A binder to this site on the UPF0301 protein DES40_2063, from Robiginitomaculaceae, faces a chemically mixed surface. Strands and helices present leucine, methionine and aromatic side chains, while the loops place aspartates and an arginine among serines and glycines. The problem is to cover the nonpolar groups without taking water from polar ones and leaving them unpaired.

Target sequence: MTIRPPNTKTQTAYFSGRFLLATPAMGDPRFSDALIYICSHDASGAMGIIINKSKSGLHLSDLLDQIGVEGDIRVADTPVLNGGPVDIDRGFVLHSADYFKDDTSLKLSDTLTLTSTKDILQALVEEEAPKKAMLAIGYSGWGPKQLETEIADNAWLVVDVDEGIIFNADLDMKKNQALKALGVSPEALSFIGGRA

Starting nanobody sequence: ELQLVESGGGLVQAGGSLTVSCAASGFTLFIYEVGWSRQAPGKERELVAAILLLGRIKYADTVKGRFTISRDNAKNTLYLQMNSLKPEDTAMYYCAKINEGFFGVSYYWGQGTQVTVSG

A model of the two together, with the target as the first chain:
């Protein structure tokens, strides 16, 4: 089947701020069962963070100890996320909007901010700490038209869940929350993705 | 394997303009932080322009308003347009893939391209 873009004046839907749930049709094992928050999506590509996979069983306090940040954390001691396979030494904190630093913080929504430098790690043990934080190592990336193609090929389902799911420390339950929001049982998901 | 190949350097008169480019292979420029650094003889390498995640662009104060970083994602090529060049802009210019780890920032560099600005 030859696919032509419809009208070139038609705005392509982009998925910034949306959640994607991997289906069995996702062939890359690094994304198996992944629930991803899309931080940015435009004609140039997309960037996202997997929010339901642990990085090596680490918790936030373990990471802070390893990097030499002294003090007791002022946020929940959440699991460190494996955010994806790109830049596996790069850290990001998804956090509430009550913390923001002009050079390092990016507003993702009215309530959600991304900060990508070590400075926020020190802030997590100080009074200026955001009320909610989830740290990820690595991220997910898509080139031009790649995410759109993967969605058209049923590798991902777009999920409408509350942004607060990002901060849920029970990583295994996030997939179930996404399925509930879709109205889809785990068995039905296997049928949709794998056509089994 | 990763490869960064810079080109477009040369001799230019002060006040002139020059564009350097960097062809990348082995990775997709769009999904990484990338940029240009320069090193004058006897000086430390300094980052002069970067495209950060989510498309944010940063410039060193010494080049703001004169230099423009851009990329062509289809050609996987990074550019630095340099205008109003000054003798102090003379340096080896390196394309960089930026890898910011928790223990510090690291760079993967190309071989560089020489830019010489004469008065």
């Amino acid at each position: 089947m030859t696919i032509r873009p419809p009208n070139t004046k038609t705005q392509t839907a982009y998925f910034s701020g949306r959640f994607l749930l991997a289906t069995p049709a996702m062939g890359d094992p690094r994304f198996s069962d992944a629930l991803i928050y899309i931080c940015s999506h435009d004609a140039s590509g997309a960037m996202g963070i997997i929010i339901n996979k642990s990085k090596s069983g680490l918790h936030l306090s373990d990471l802070l100890d390893q990097i030499g940040v002294e003090g007791d954390i002022r946020v929940a001691d959440t699991p460190v996320l494996n955010g994806g396979p790109v830049d596996i030494d790069r850290g990001f904190v998804l956090h509430s909007a009550d913390y923001f630093k002009d050079d390092t913080s990016l507003k993702l929504s009215d309530t959600l901010t991304l900060t990508s430098t070590k400075d926020i790690l020190q802030a997590l043990v100080e009074e200026e700490a955001p009320k909610k934080a989830m740290l990820a190592i690595g991220y997910s990336g898509w080139g031009p038209k790649q995410l759109e193609t993967e969605i058209a090929d049923n590798a991902w389902l777009v999920v409408d869940v509350d942004e607060g799911i990002i901060f849920n420390a029970d990583l295994d339950m996030k997939k179930n929350q996404a399925l509930k929001a879709l109205g889809v049982s785990p068995e039905a998901l296997s049928f949709i993705g794998g056509r089994a | 394997e990763l490869q960064l190949v810079e080109s477009g350097g040369g001799l230019v008169q002060a006040g002139g303009s020059l564009t350097v480019s960097c062809a990348a292979s082995g990775f997709t420029l769009f999904i990484y932080e990338v940029g240009w650094s320069r090193q004058a003889p006897g000086k430390e390498r300094e980052l002069v322009a970067a495209i950060l995640l989510l498309g944010r662009i940063k410039y060193a104060d010494t080049v703001k308003g004169r230099f423009t970083i851009s990329r062509d994602n289809a050609k996987n090529t990074l550019y630095l347009q340099m205008n109003s060049l000054k003798p102090e802009d003379t340096a080896m210019y390196y394309c960089a893939k930026i890898n910011e780890g928790f223990f510090g920032v690291s760079y993967y560099w190309g071989q560089g391209t020489q830019v010489t600005v004469s008065g």

All structures and binding outcomes here come from a computer model's assessment of the interface, and none is measured. Numbering is sequential along each chain and follows no antibody scheme. Each candidate is built on the reference, meaning the best design so far, and compared with it.

The first candidate is L54M/E100D. In CDR2, Leu54 rests against target Cys39, Ser40, Met47 and Leu106, while Glu100 in CDR3 only grazes target Arg90, Ser116 and Thr117. Carrying both mutations, the binder is predicted to attach more firmly, and it becomes the reference. Met54 keeps leucine's partners and adds target Leu108, and Asp100 remains peripheral. Methionine's longer, flexible chain plausibly fits these strands better, although its effect is not isolated.

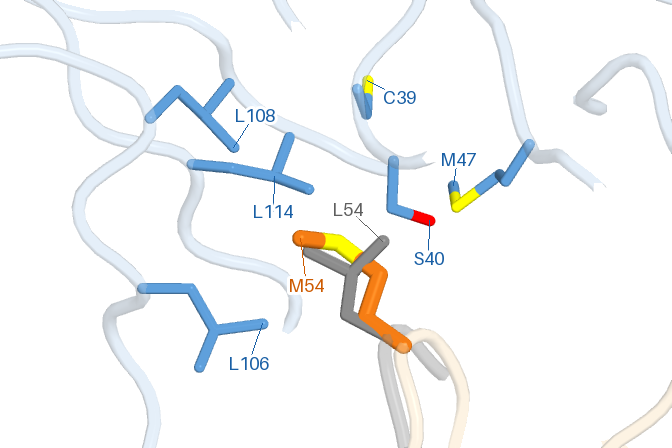
L54M beside target Cys39, Met47, Leu106 and Leu108, with the old side chain gray, the new one orange and target residues blue. These views use one predicted model apiece and draw its polar contacts as dashes; the text follows the consensus of the predictions, so the two can differ.

L53Y/R56M/N99K spans CDR2 and CDR3. Leu53 lies against target Met47, Phe92 and Tyr139. Arg56 touches target Leu106 and hydrogen-bonds to the backbone of target Asp103, and Asn99 bonds to target Asp89. According to the structural model, these mutations sharply decrease binding. No reliable bound arrangement emerges, so crowding by tyrosine and lost hydrogen bonds remain only possible causes.

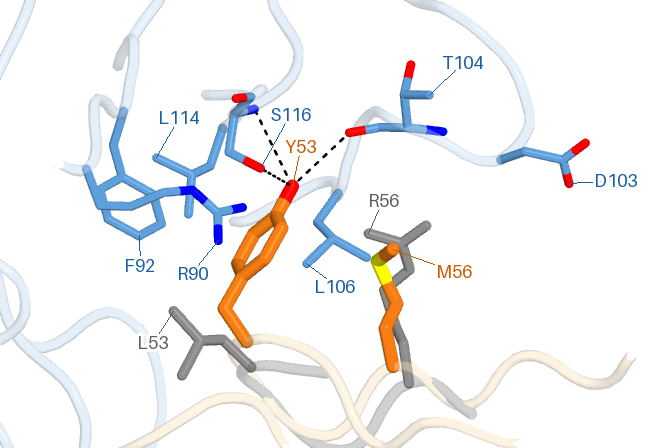
L53Y and R56M with target Phe92, Asp103 and Leu106.

R56K/D100P replaces the same arginine, along with the aspartate that brushes target Arg90. Against the reference, this candidate is at a disadvantage in predicted binding. Lys56 retains target Leu106 but shifts its backbone hydrogen bond to target Asp102, and Pro100 leans on target Arg90. Either that shift or proline's constraint on CDR3 could be responsible.

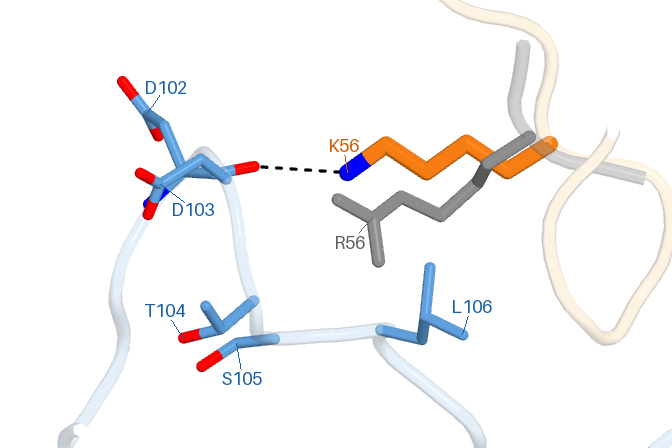
R56K with target Asp102, Asp103 and Leu106.

E33G/G101Y changes Glu33 in CDR1, which forms a salt bridge with target Arg90, and Gly101 in CDR3, which skims target Asp89, Arg90 and Lys118. With this pair, the binder is expected to attach far less firmly. The model cannot place it with confidence. Removing the salt bridge is a plausible cost, but the bulk of Tyr101 may also interfere.

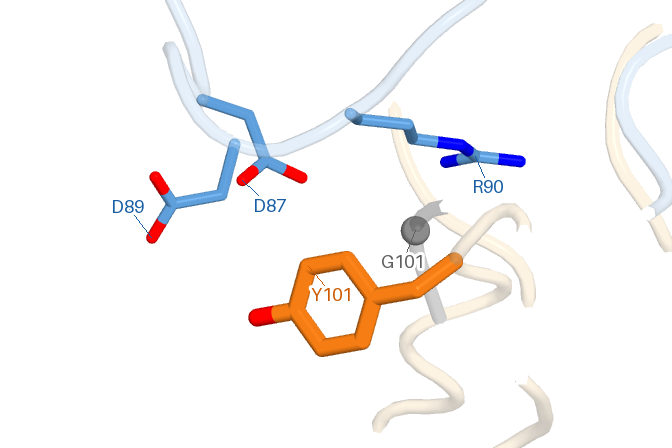
G101Y with target Asp87, Asp89 and Arg90.

F102Q alters a CDR3 ring surrounded by target Gly91, Phe92, Val93, Thr117, Lys118, Leu121 and Leu135. The model indicates that this mutation greatly decreases binding, and it gives no dependable complex. A polar amide is probably a poor substitute for a ring in this largely nonpolar pocket between strands and helix.

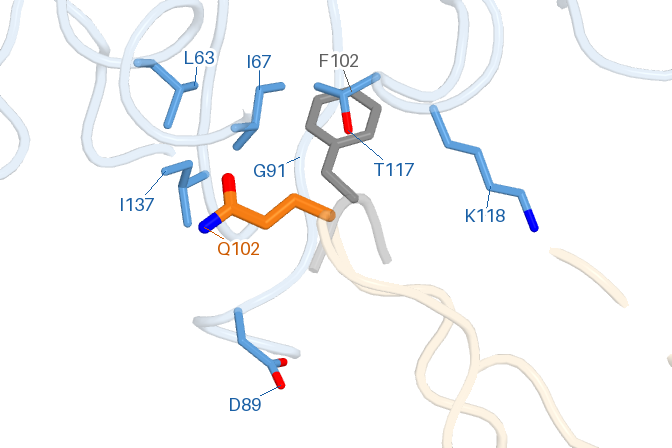
F102Q with target Gly91, Thr117 and Lys118.

In G55N/D100R/G101T, Gly55 of CDR2 starts with no steady partner, and Asp100 and Gly101 make only glancing contact around target Arg90. The predicted advantage goes to the candidate by a wide margin, making it the new reference. Asn55 hydrogen-bonds to target Ser44, Thr101 sits against target Asp89, and Arg100 lies along target Arg90 despite their like charges. Closer contact with these loops may outweigh both that repulsion and the loss of binder Arg56's hydrogen bond, but the credit cannot be divided.

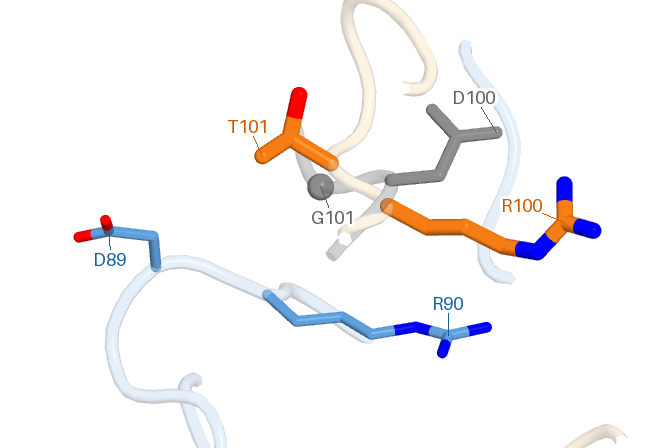
D100R and G101T with target Asp89 and Arg90.

F102H/F103K changes the pocket ring and its CDR3 neighbor Phe103, which contacts target Ile67. Carrying these mutations, the binder is predicted to hold much less firmly. Its placement is too uncertain to assign contacts, but putting polar side chains opposite two hydrophobic patches is a likely cause.

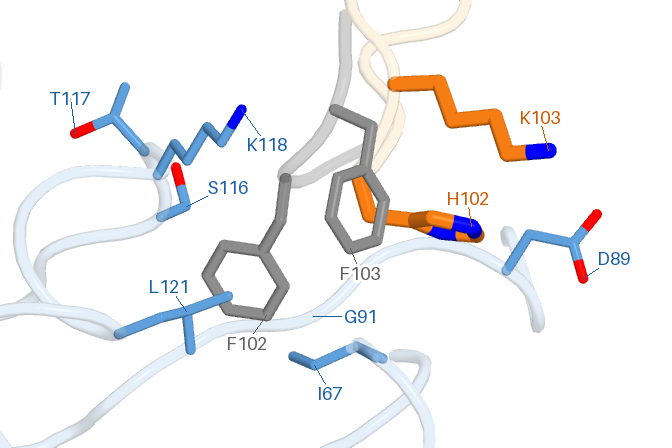
F102H/F103K laid onto the reference's pose, with target Ile67, Gly91 and Leu121.

Y32V/M54Y replaces Tyr32 in CDR1, which covers target Val86 and Asp87, and Met54 in the patch around target Met47. In the model, binding decreases steeply. Val32 scarcely reaches the old partners, and Tyr54 gains target Leu114 but loses target Cys39 and Leu108. One side chain may be too short, or the other too rigid, or both.

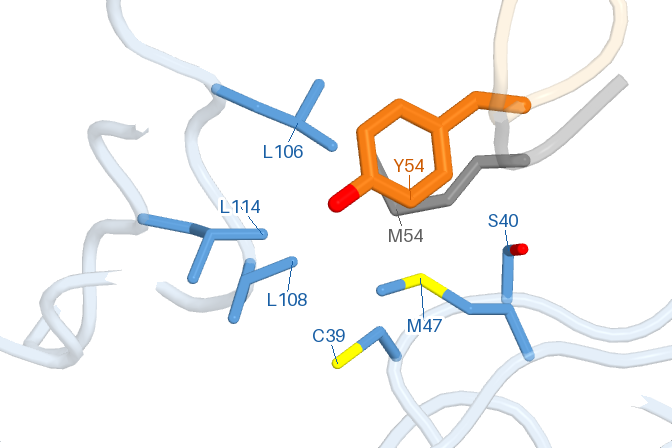
M54Y with target Cys39, Met47, Leu108 and Leu114.

N55Y exchanges the asparagine bonded to target Ser44 for an aromatic residue. The computed binding comparison favors the reference. Tyr55 bonds to the backbone of target Ser44 and touches target Gly45, while binder Phe102 loses contact with target Phe92. This suggests that a compact amide suits the loop better than a ring, which may disturb how the binder sits.

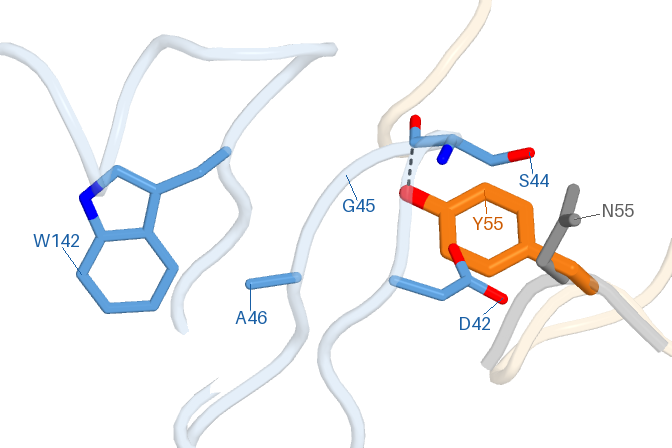
N55Y with target Asp42, Ser44 and Gly45.

R56K/F102L changes Arg56, resting on target Leu106, and Phe102 in its pocket. The resulting binder is expected to attach far less firmly. Lys56 keeps its partner, but Leu102 leaves most of the pocket lining, meeting target Leu63, Gly91 and Ile137 and forming a backbone hydrogen bond with target Asp89. Hydrophobicity alone seems insufficient at 102, though the lysine may share the blame.

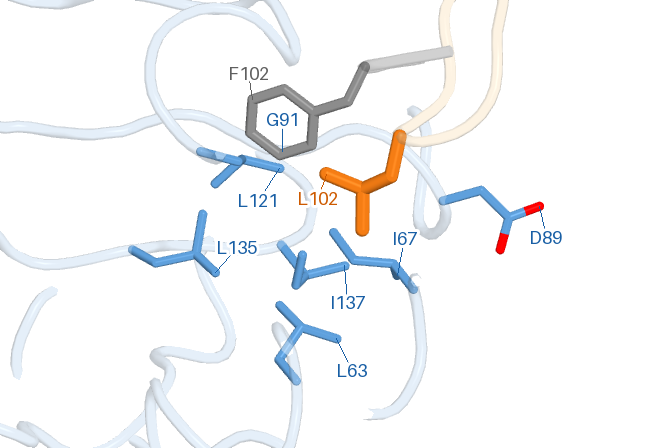
F102L with target Leu63, Asp89, Gly91 and Ile137.

L53F/R100A enlarges Leu53, which meets target Met47, Arg90, Phe92 and Tyr139, and trims Arg100 beside target Arg90. According to the model, the pair strongly decreases binding. Ala100 still touches target Arg90, now without repulsion, but Phe53 no longer does. Binder Met54 also loses target Met47, and binder Phe102 loses target Val93, so the added ring may displace other contacts. The alanine's share is unknown.

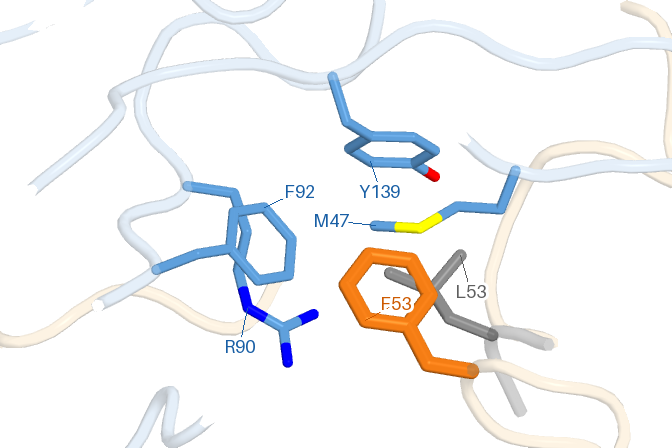
L53F with target Met47, Arg90, Phe92 and Tyr139.

T101R/F102W enlarges both the threonine on target Asp89 and the pocket ring. In predicted binding the result is roughly a tie, and the reference stays. Arg101 forms salt bridges with target Asp87 and Asp89, while Trp102 occupies much the same pocket, gaining target Ile120 and losing target Val93. A larger aromatic appears tolerable in this pairing, and the cost of stripping water from the charges may offset the new bridges.

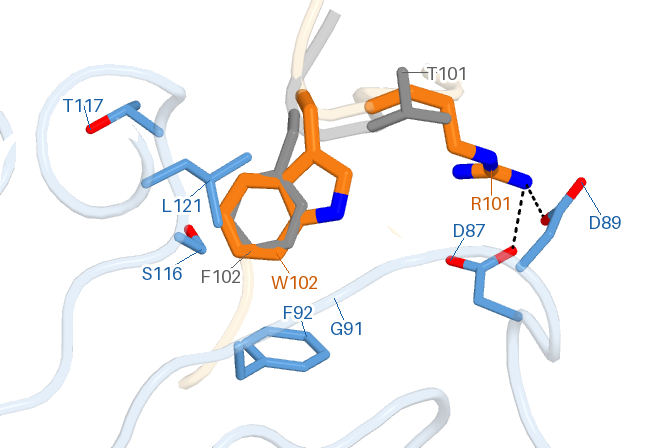
T101R/F102W with target Asp87, Asp89, Phe92 and Leu121.

T28N changes a CDR1 threonine that has no persistent contact with the target. Carrying it, the binder is predicted to attach much more firmly, and it becomes the reference. Asn28 has no steady partner either, and binder Phe30 loses its contact with target Trp142. The contacts do not explain this gain.

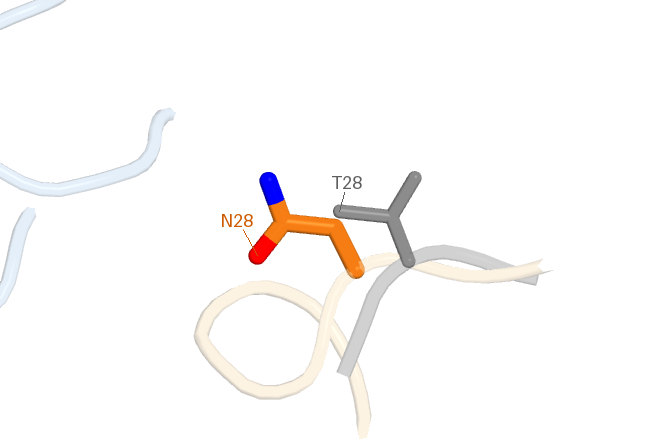
T28N, with no target residue close enough to be drawn.

F30S/N55G/G104S involves all three CDRs. Phe30 lies on target Ser44 and Pro144, Asn55 now hydrogen-bonds to target Asp42 and Ser44, and Gly104 has no regular partner. The model predicts decreased binding. Ser30 only brushes target Gly143 and Pro144, neither Gly55 nor Ser104 engages the target, and binder Thr101 loses target Asp89. The missing ring and amide are the likeliest causes.

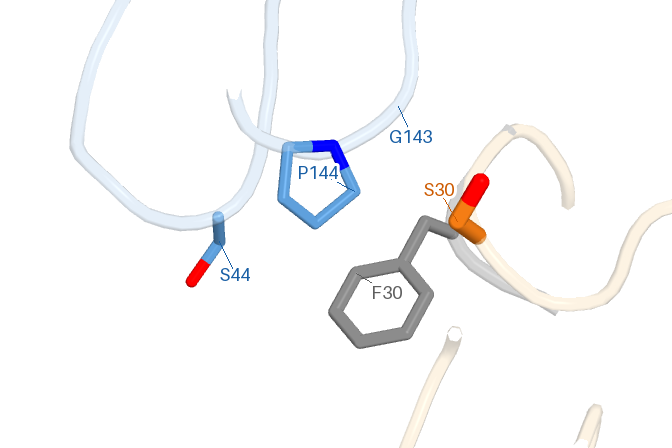
F30S with target Ser44, Gly143 and Pro144.

R100K swaps the positive side chain lying against target Arg90 for another. Candidate and reference come out about even in computed binding, so arginine is retained. Lys100 keeps both the contact and the nearby like charge, suggesting that the guanidinium group itself is not needed.

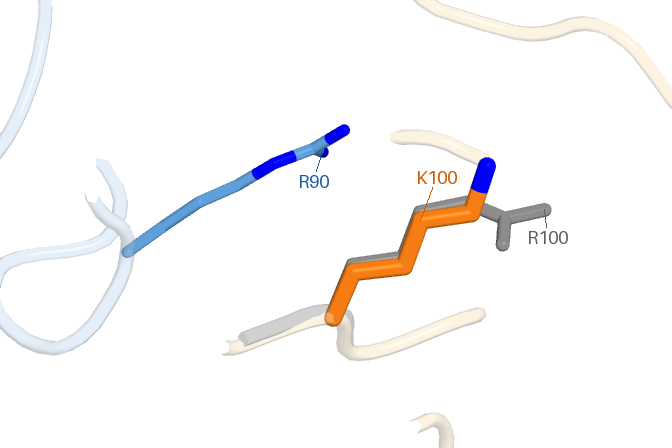
R100K with target Arg90.

Y32L/N55E/R56K replaces the ring on target Val86 and Asp87, the amide bonded to target Asp42 and Ser44, and the arginine on target Leu106. With these mutations, the binder is expected to attach less firmly. Leu32 and Lys56 make only faint contact, and Glu55 touches target Ser44 without the hydrogen bonds. Looser packing and a negative charge near target Asp42 could both contribute.

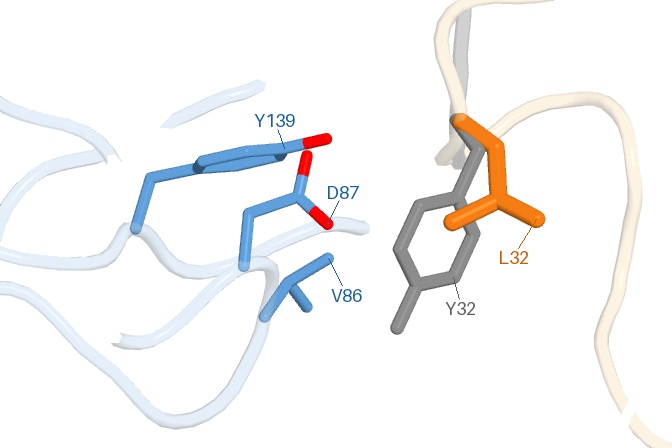
Y32L with target Val86, Asp87 and Tyr139.

The highest-ranked design carries T28N/L54M/G55N/E100R/G101T relative to the start. Its predicted binding is far better, and its interface is modelled with confidence.

Final sequence: ELQLVESGGGLVQAGGSLTVSCAASGFNLFIYEVGWSRQAPGKERELVAAILLMNRIKYADTVKGRFTISRDNAKNTLYLQMNSLKPEDTAMYYCAKINRTFFGVSYYWGQGTQVTVSG

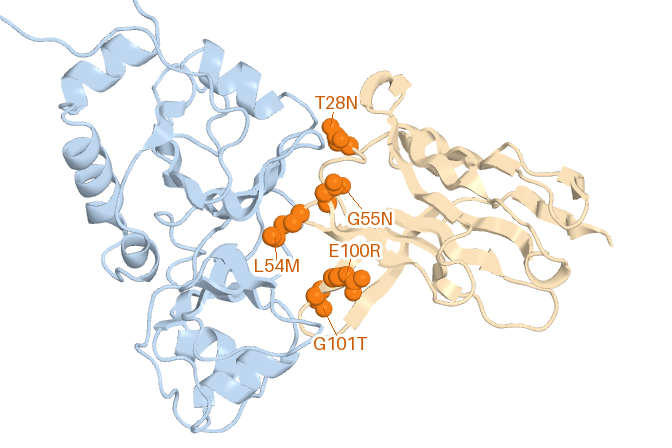
The whole final complex, with the target pale blue, the binder pale orange and side chains that differ from the start as orange spheres.

The predictions favor a binder with nonpolar anchors in CDR3 and CDR2. Binder position 102 calls for a hydrophobic aromatic in the pocket lined by target Phe92, Leu121 and Leu135: phenylalanine, or possibly tryptophan, with Phe103 alongside on target Ile67. In CDR2, they favor Leu53 and Met54, whose nonaromatic chains fit around target Met47.

Around these anchors, the preferred design places Asn55 at target Asp42 and Ser44, Glu33 at target Arg90, Thr101 at target Asp89 and Arg56 on target Leu106. Binder Phe30, Tyr32 and the unvaried Ile31 cover the surface around target Val86 and Pro144. Binder position 100 accepts arginine or lysine, and position 28 favors asparagine over threonine for reasons that remain unclear.

The clearest things to avoid are glutamine at 102 and tyrosine at 55, each tested alone. Combined mutations also argue, less directly, against histidine or leucine at 102, rings at 53 or 54, smaller side chains at 30 or 32, and replacement of Glu33 or Arg56.